# Supplementary Note: Nanobody Substitutions Against a Cold-Shock Domain Protein

The target is a bacterial member of the cold-shock DNA-binding protein family.

Target sequence: MLQEGKIKFFDSQKGFGFISPNEGNKDIFVHRNNVENLGFDQGLKDGEAVEFDVEETSKGLSAINVRSLA

Starting nanobody, numbered sequentially along the chain: EVQLVESGGGLVQPGGSLRLSCAASGVTLSIIAMGWFRQAPGKGREFVATHIPYDGGSRTNYADSVKGRFTISRDNAGNSVYLQMNSLRAEDTAVYYCLFILAEPGNYDELFLYWGQGTQVTVSS

Predicted structure:
């Protein structure tokens, strides 16, 4: 189910960050490869509004289909 | 197998200090980031701080609520991460979890997240 949130931080060189869901109670891991239209070495800005889905993997919850709403 | 051992939690009065430690063992990949998250009663696990090593330095990030009071650091070998917590407040009461993110050298397309079991920090007047 599609959710909205804000980027808590994103490290563009190592390609990961965390999203704070607008309606939720825990920060969700995001990898650059799951962000739509993001090129290599690009990242998202702290506080940027995003839409995303959550996938449960063997390693825990991860954000997928992430796109900027800005 | 990667194991994280956390320590340093406890009960402290407002204005006091604690130092949390987290030691990783069984690490066979590169440690590319370390951090601390916390979960207060009835709330979700929220970001507190990260330490991201780079050649010749590091990048640190802090939640706004802890900036100026908390300091993340690591030991010279890089297998332990610390959180120095000063000027503690009641709202800092939470279970604190360490996080290690590992990857094969030069391959950031697949990251492996390891969480500690948590250590309780209680700040009470």

Every structure and every change in binding described here is a model's computed prediction; none has been measured.

## Y108D

The first mutant carries Y to D at position 108, in CDR3 of the binder. In the starting design, which is the first running best, Y108 packs against target K14, and its backbone hydrogen-bonds to target H31.

The mutant is predicted to bind about as well as the running best, which is kept. D108 keeps the backbone bond to H31 and forms a salt bridge with target R32 in place of the K14 packing. One charged contact probably makes up for the lost aromatic one. Nearby, binder I32 exchanges its backbone bond to K14 for packing on F16.

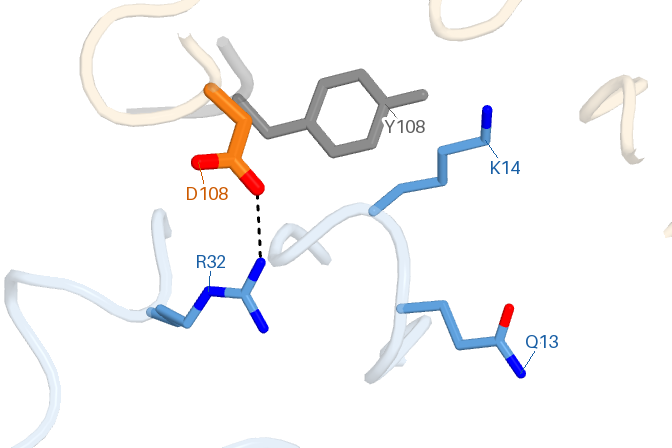
Close-up of Y108D with target residues Q13, K14 and R32 in blue, the old side chain in gray and the new one in orange. The close-ups each come from a single predicted structure, whose polar contacts are dashed; the text goes by what most predictions agree on, which may be fewer bonds.

## F112W and L113G

Two neighboring CDR3 residues change together: F to W at position 112 and L to G at position 113. F112 makes only slight contact with target K59, while L113 packs on target F29.

This pair is predicted to bind far worse, and the running best stands. The model finds no reliable placement for the mutant, so there are no new contacts to read. Glycine has no side chain to offer F29, which may be part of the problem, but the pair does not show which substitution is responsible.

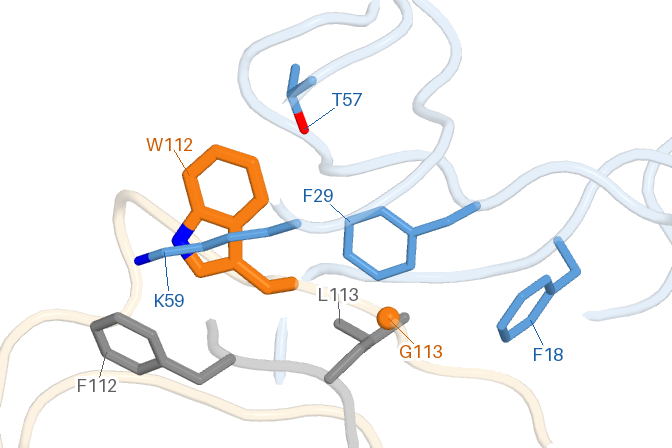
Close-up of F112W and L113G with target residues F18, F29, T57 and K59.

## A33I

Position 33, in CDR1, changes from A to I. The small A33 side chain lies against target F16.

The mutant is predicted to bind far worse and is not carried forward. Again the model gives no dependable pose. A likely reason is size: the space beside F16 that holds alanine may not admit a larger branched side chain.

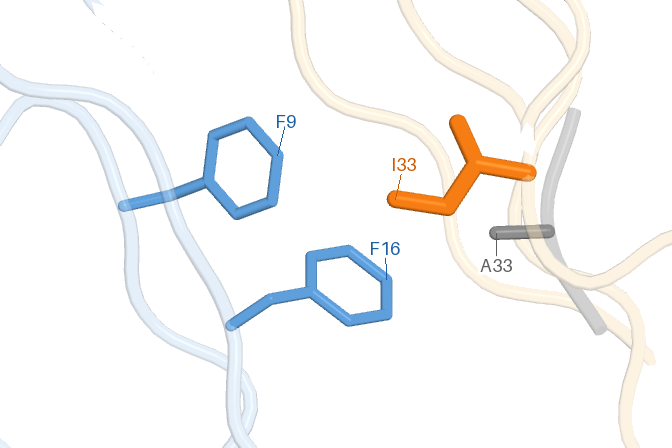
Close-up of A33I with target residues F9 and F16.

## D109E

In CDR3, D becomes E at position 109. D109 hydrogen-bonds to target N33.

The prediction is about the same binding, so the running best does not change. E109 also hydrogen-bonds to N33. The two side chains carry the same acidic group, and the extra length seems to be tolerated.

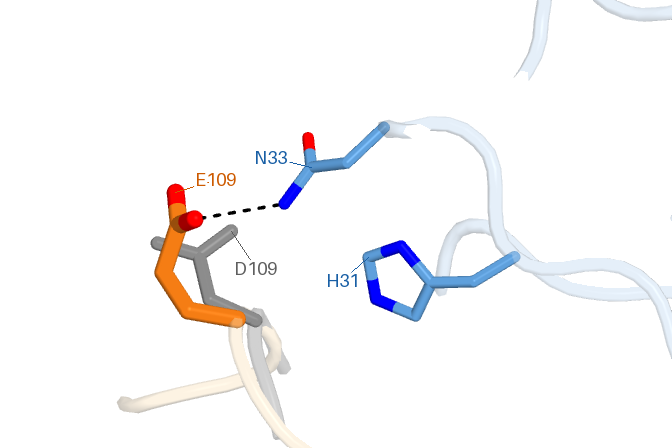
Close-up of D109E with target residues H31 and N33.

## D109Q

The same position now goes from D to Q, which removes the negative charge. The starting contact is again the hydrogen bond to target N33.

Predicted binding is once more about level with the running best, which stays in place. Q109 keeps the bond to N33. Since N33 is itself polar and uncharged, a neutral partner probably serves as well as an acidic one.

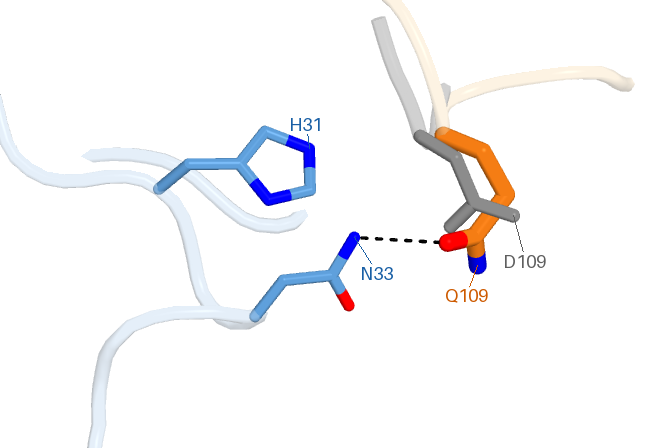
Close-up of D109Q with target residues H31 and N33.

## L111Y

Position 111, in CDR3, changes from L to Y. L111 packs on target F16, F29 and H31.

This mutant is predicted to bind better, and it becomes the running best. Y111 keeps all three packing contacts, adds packing on K14, and hydrogen-bonds through its side chain to the K14 backbone. Tyrosine probably suits this site because it is both aromatic and polar. Around it, I32 loses its backbone bond to K14 but packs on F16, and Y108 no longer packs on K14.

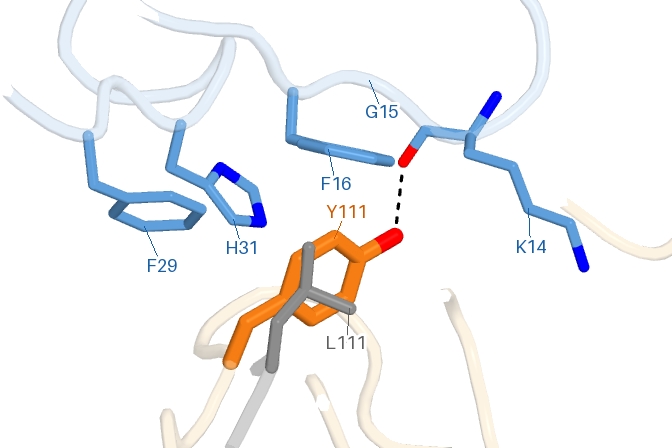
Close-up of L111Y with target residues K14, G15, F16, F29 and H31.

## F112L

With Y111 in place, F goes to L at position 112 in CDR3. F112 has no steady contact with the target here.

The mutant is predicted to bind about equally well, and the running best is retained. L112 has no steady target contact either. A side chain that touches so little probably has little influence on binding, at least when one hydrophobic residue replaces another.

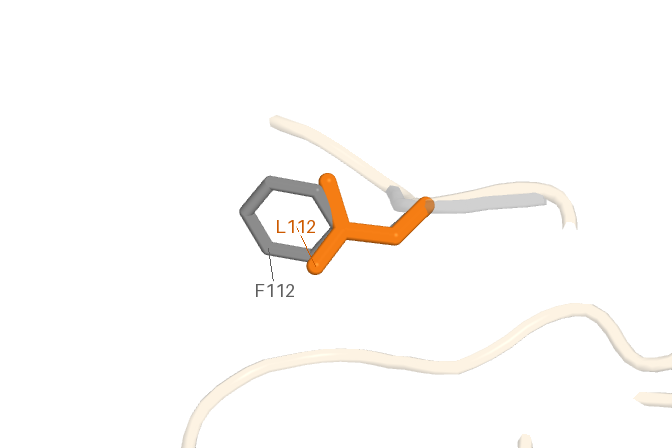
Close-up of F112L, where no target residue is close enough to be drawn.

## Y54H

Y becomes H at position 54, in CDR2. In the model used for this comparison, Y54 only grazes target Q13, although in the starting design it hydrogen-bonds to D11 and packs on Q13 and K14.

The substitution is predicted to bind far worse and is dropped. No trustworthy pose emerges for the mutant. The slight contact seen beforehand does not explain so large a loss.

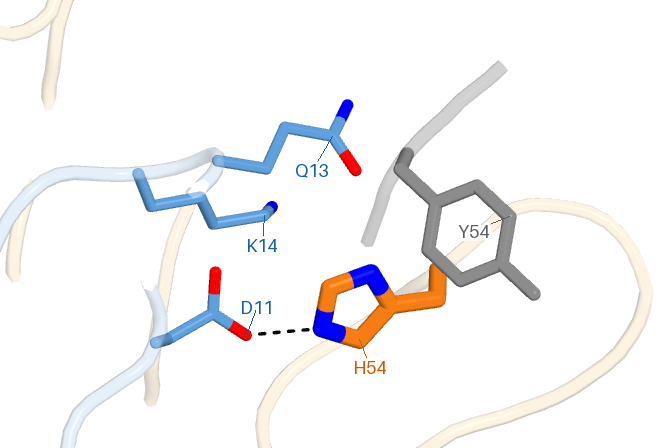
Close-up of Y54H with target residues D11, Q13 and K14.

## T50I

At position 50, also in CDR2, T changes to I. T50 packs on target F9.

The T50I mutant is predicted to bind better than the running best and replaces it. I50 packs on both F9 and F16. The likely reason is that a hydrophobic side chain suits these two aromatic residues better than threonine, which is partly polar.

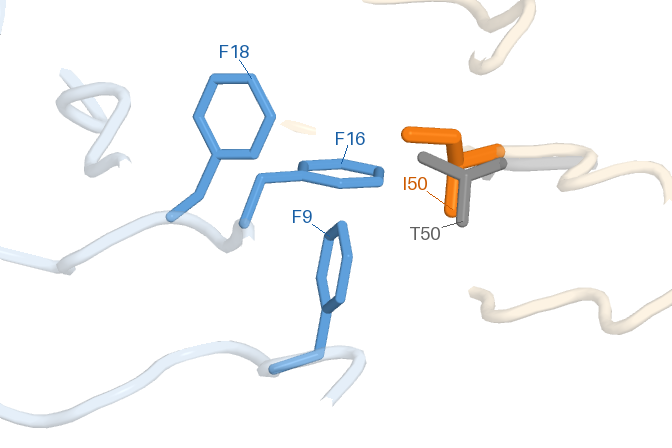
Close-up of T50I with target residues F9, F16 and F18.

## P53D and Y111M

This mutant combines P to D at position 53, in CDR2, with Y to M at position 111, in CDR3. The backbone of P53 hydrogen-bonds to target K14. Y111 packs on K14, F16, F29 and H31, and its side chain bonds to the K14 backbone.

Together the substitutions are predicted to bind worse, so the running best is unchanged. D53 keeps its backbone bond, whereas M111 keeps F16, F29 and H31 but loses both contacts with K14. Y54 gains packing on D11, and I32 loses F16. Methionine cannot replace tyrosine's polar contact, which may contribute, though the effects of the two substitutions are not separated.

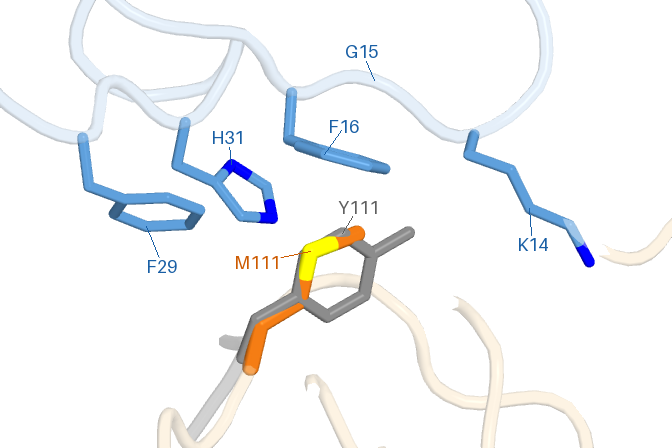
Close-up of Y111M with target residues K14, G15, F16, F29 and H31.

## P53L

Here P goes to L at position 53 alone. The contact at stake is the backbone hydrogen bond to target K14.

Predicted binding is about the same, and the running best remains. L53 preserves the bond, as might be expected when the contact comes from the backbone and not the side chain. Elsewhere, Y54 gains packing on D11, while I32 and A33 lose theirs on F16.

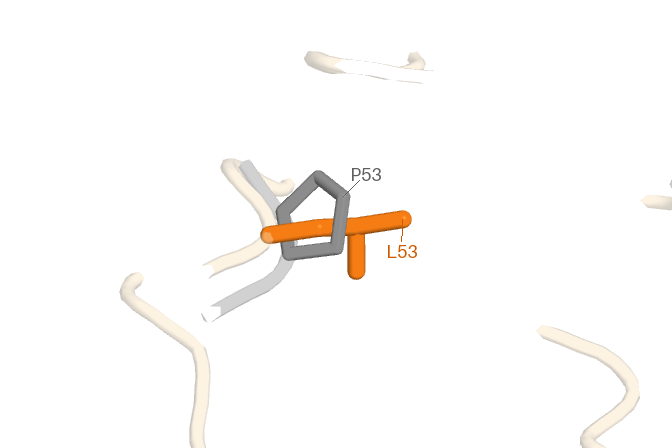
Close-up of P53L, where no target residue is close enough to be drawn.

## Y54H and R59A

Y to H at position 54 returns, now with T50I already present and joined by R to A at position 59; both positions are in CDR2. In this comparison Y54 hydrogen-bonds to target D11 and packs on Q13 and K14. R59 forms a salt bridge with D11, packs on it, and bonds through its side chain to the F10 backbone.

The double mutant is predicted to bind better and becomes the running best. H54 keeps the hydrogen bond to D11 and packs on D11 and Q13; A59 only brushes D11. The backbone of D55 gains a hydrogen bond to Q13. With a salt bridge gone, the contacts do not clearly explain the gain, and neither substitution can be credited alone.

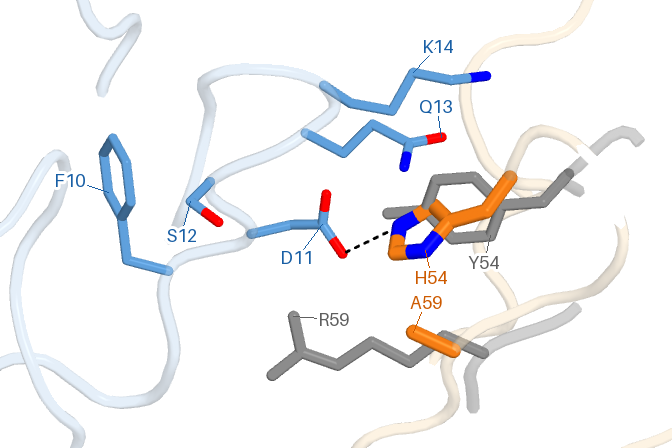
Close-up of Y54H and R59A with target residues F10, D11, S12, Q13 and K14.

## A33V

Position 33 in CDR1 is changed again, this time from A to V. A33 still packs on target F16.

The result is predicted to bind far worse, and the running best is kept. V33 itself still packs on F16, but I32 and I50 lose their contacts with that residue, and H54 loses its packing on D11. I32 gains a backbone bond to K14, and Y108 gains packing on Q13 and K14. The added bulk probably disturbs the neighbors that share F16.

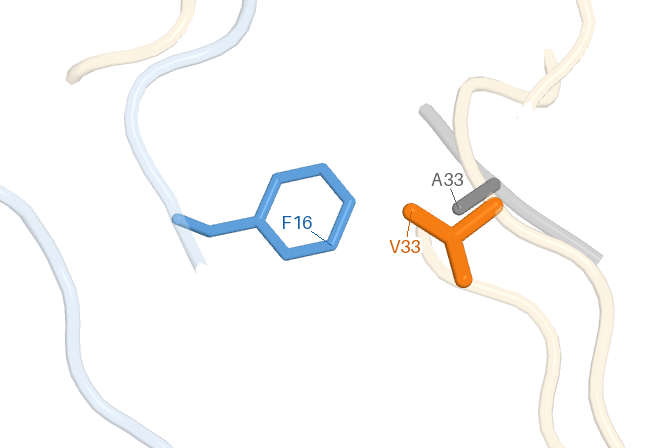
Close-up of A33V with target residue F16.

## I101A and Y111F

Two CDR3 substitutions come together: I to A at position 101 and Y to F at position 111. I101 packs on target F16. Y111 packs on K14, F16, F29 and H31, and its side chain bonds to the K14 backbone.

The pair is predicted to bind far worse and is set aside. The model offers no reliable pose. Alanine presents less hydrophobic surface to F16, and phenylalanine lacks tyrosine's hydroxyl; either loss could matter, and the pair does not tell them apart.

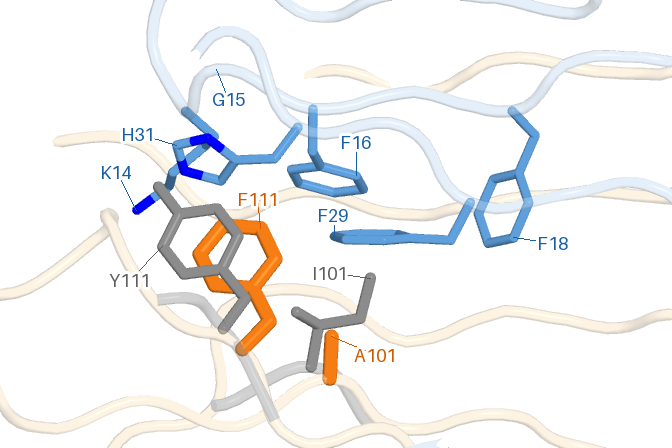
Close-up of I101A and Y111F with target residues K14, G15, F16, F18, F29 and H31.

## H54R and Y111L

This mutant has H to R at position 54, in CDR2, and Y to L at position 111, in CDR3, which restores the starting residue there. H54 hydrogen-bonds to target D11 and packs on D11 and Q13. Y111 has the same contacts as before, including both with K14.

It is predicted to bind worse, leaving the running best in place. R54 forms a salt bridge with D11 and packs on Q13. L111 holds F16, F29 and H31 but loses K14. I32 gives up F16 for a backbone bond to K14, Y108 packs on K14, and the D55 backbone loses Q13. The new charge pair apparently does not offset the losses, though the share of each substitution is unknown.

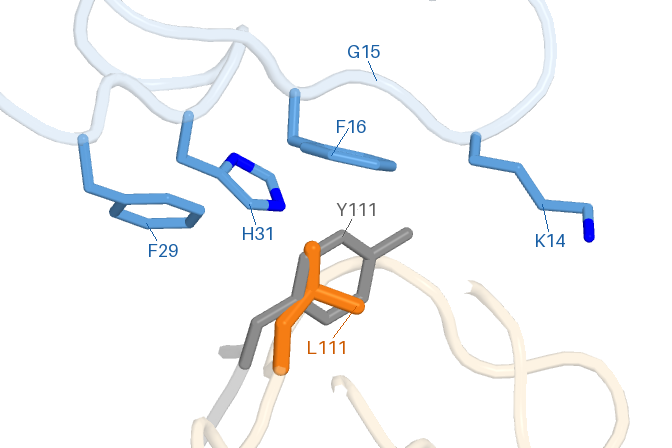
Close-up of Y111L with target residues K14, G15, F16, F29 and H31.

## I50V

I becomes V at position 50, in CDR2. I50 packs on target F9 and F16.

The change is predicted to leave binding about the same, and the running best stays. V50 packs on F9 but not F16, while the D109 backbone gains hydrogen bonds to H31 and N33. Valine is smaller but still hydrophobic, which is probably enough beside F9.

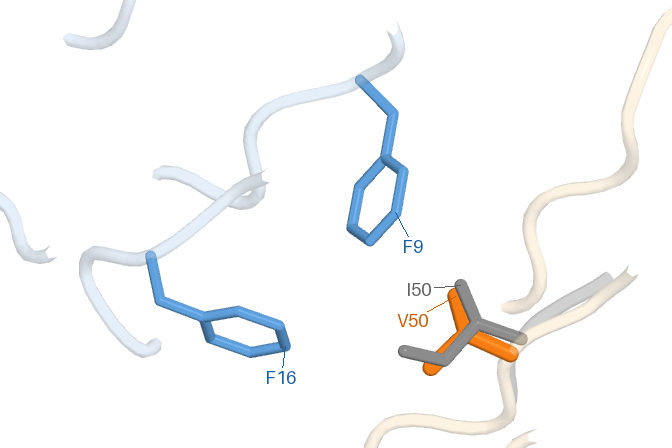
Close-up of I50V with target residues F9 and F16.

## L113E

Position 113, in CDR3, changes from L to E. L113 packs on target F29.

The mutant is predicted to bind far worse and is not adopted. No dependable pose is available. A negative charge is probably a poor match for the hydrophobic ring of F29.

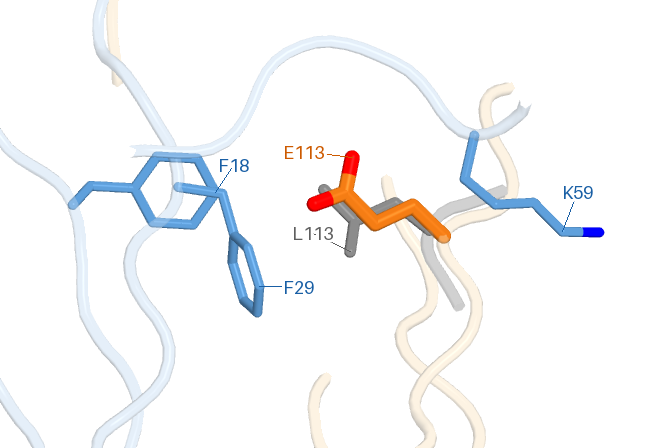
Close-up of L113E, laid onto the earlier design's pose, with target residues F18, F29 and K59.

## L99Y and E110T

Two more CDR3 residues change together: L to Y at position 99 and E to T at position 110. L99 packs on target F18, and E110 has only marginal contact with H31.

Predicted binding is far worse, so the running best holds. Y99 still packs on F18, and T110 touches H31 as lightly as E110 did. F37 gains packing on D27; H54 shifts its packing from D11 to K14, and the D55 backbone loses its bond to Q13. These modest shifts do not account for the size of the loss, nor do they show which substitution causes it.

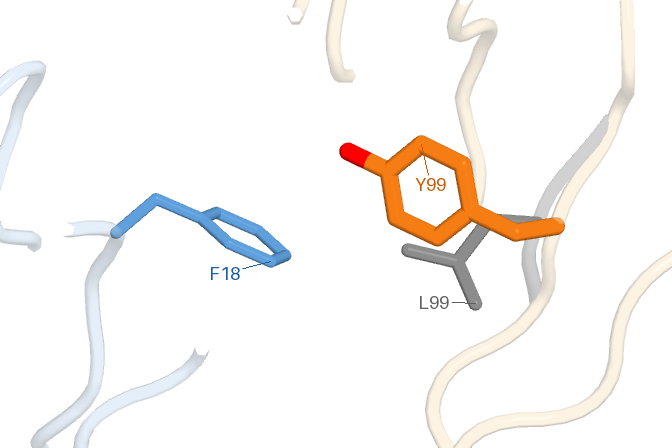
Close-up of L99Y with target residue F18.

## L113V

L goes to V at position 113. The contact in question is again the packing on target F29.

This mutant is predicted to bind worse, and the running best is retained. V113 still packs on F29, I101 now does too, H54 packs on K14, and the D109 backbone bonds to N33. Valine's smaller side chain may fill the site less well, despite these added contacts.

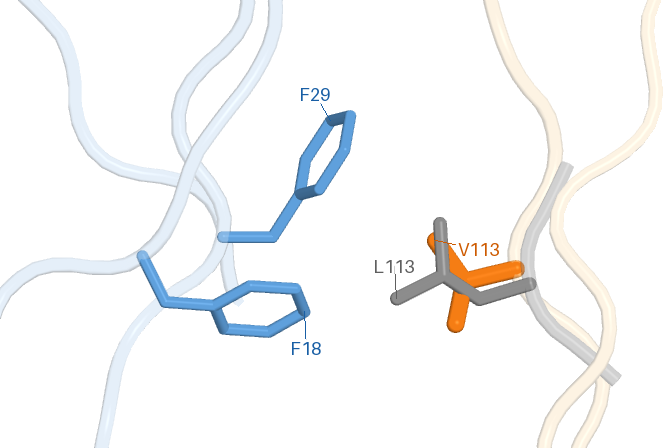
Close-up of L113V with target residues F18 and F29.

## Final design

The overall best carries L111Y, T50I, Y54H and R59A, and is predicted to bind far better than the starting nanobody.

Final sequence: EVQLVESGGGLVQPGGSLRLSCAASGVTLSIIAMGWFRQAPGKGREFVAIHIPHDGGSATNYADSVKGRFTISRDNAGNSVYLQMNSLRAEDTAVYYCLFILAEPGNYDEYFLYWGQGTQVTVSS

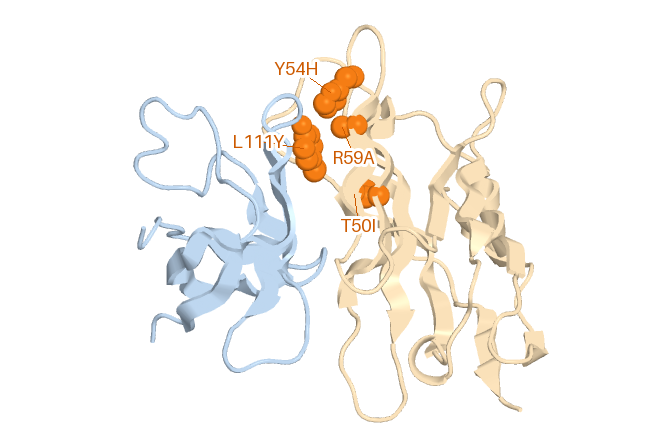
The whole final complex, with the target in pale blue, the binder in pale orange and the side chains that differ from the start as orange spheres.

## What this target wants from a binder

The predictions favor a hydrophobic binder surface against the target's aromatic residues F9, F16, F18 and F29, with polar contacts around it. Position 113 favors leucine against F29: valine is predicted to be worse, and glutamate, or glycine alongside F112W, far worse. Position 50 favors isoleucine or valine over threonine. Position 33 favors alanine, since both larger side chains tried there are predicted to cost a great deal. Leucine at 99 and isoleucine at 101 are best left alone, although each was changed only alongside another residue.

Position 111 favors tyrosine, which packs on the aromatic residues and also bonds to the K14 backbone. Its advantage over leucine is isolated in the starting design; the later losses with methionine, phenylalanine and leucine agree, but each came with a second substitution.

At the polar edge, position 109 needs a side chain that can hydrogen-bond to N33, charged or not. Position 108 accepts tyrosine or aspartate, and position 53 accepts proline or leucine while its backbone holds K14. Around D11, histidine at 54 is favored together with alanine at 59, but histidine alone did badly in an earlier background, so the two are best treated as a set. A salt bridge to D11 is not a reliable goal in itself: the prediction improves when R59's is lost, and H54R does not rescue its pair.

The predictions advise against bulk at 33, and against charge or lost volume at 113.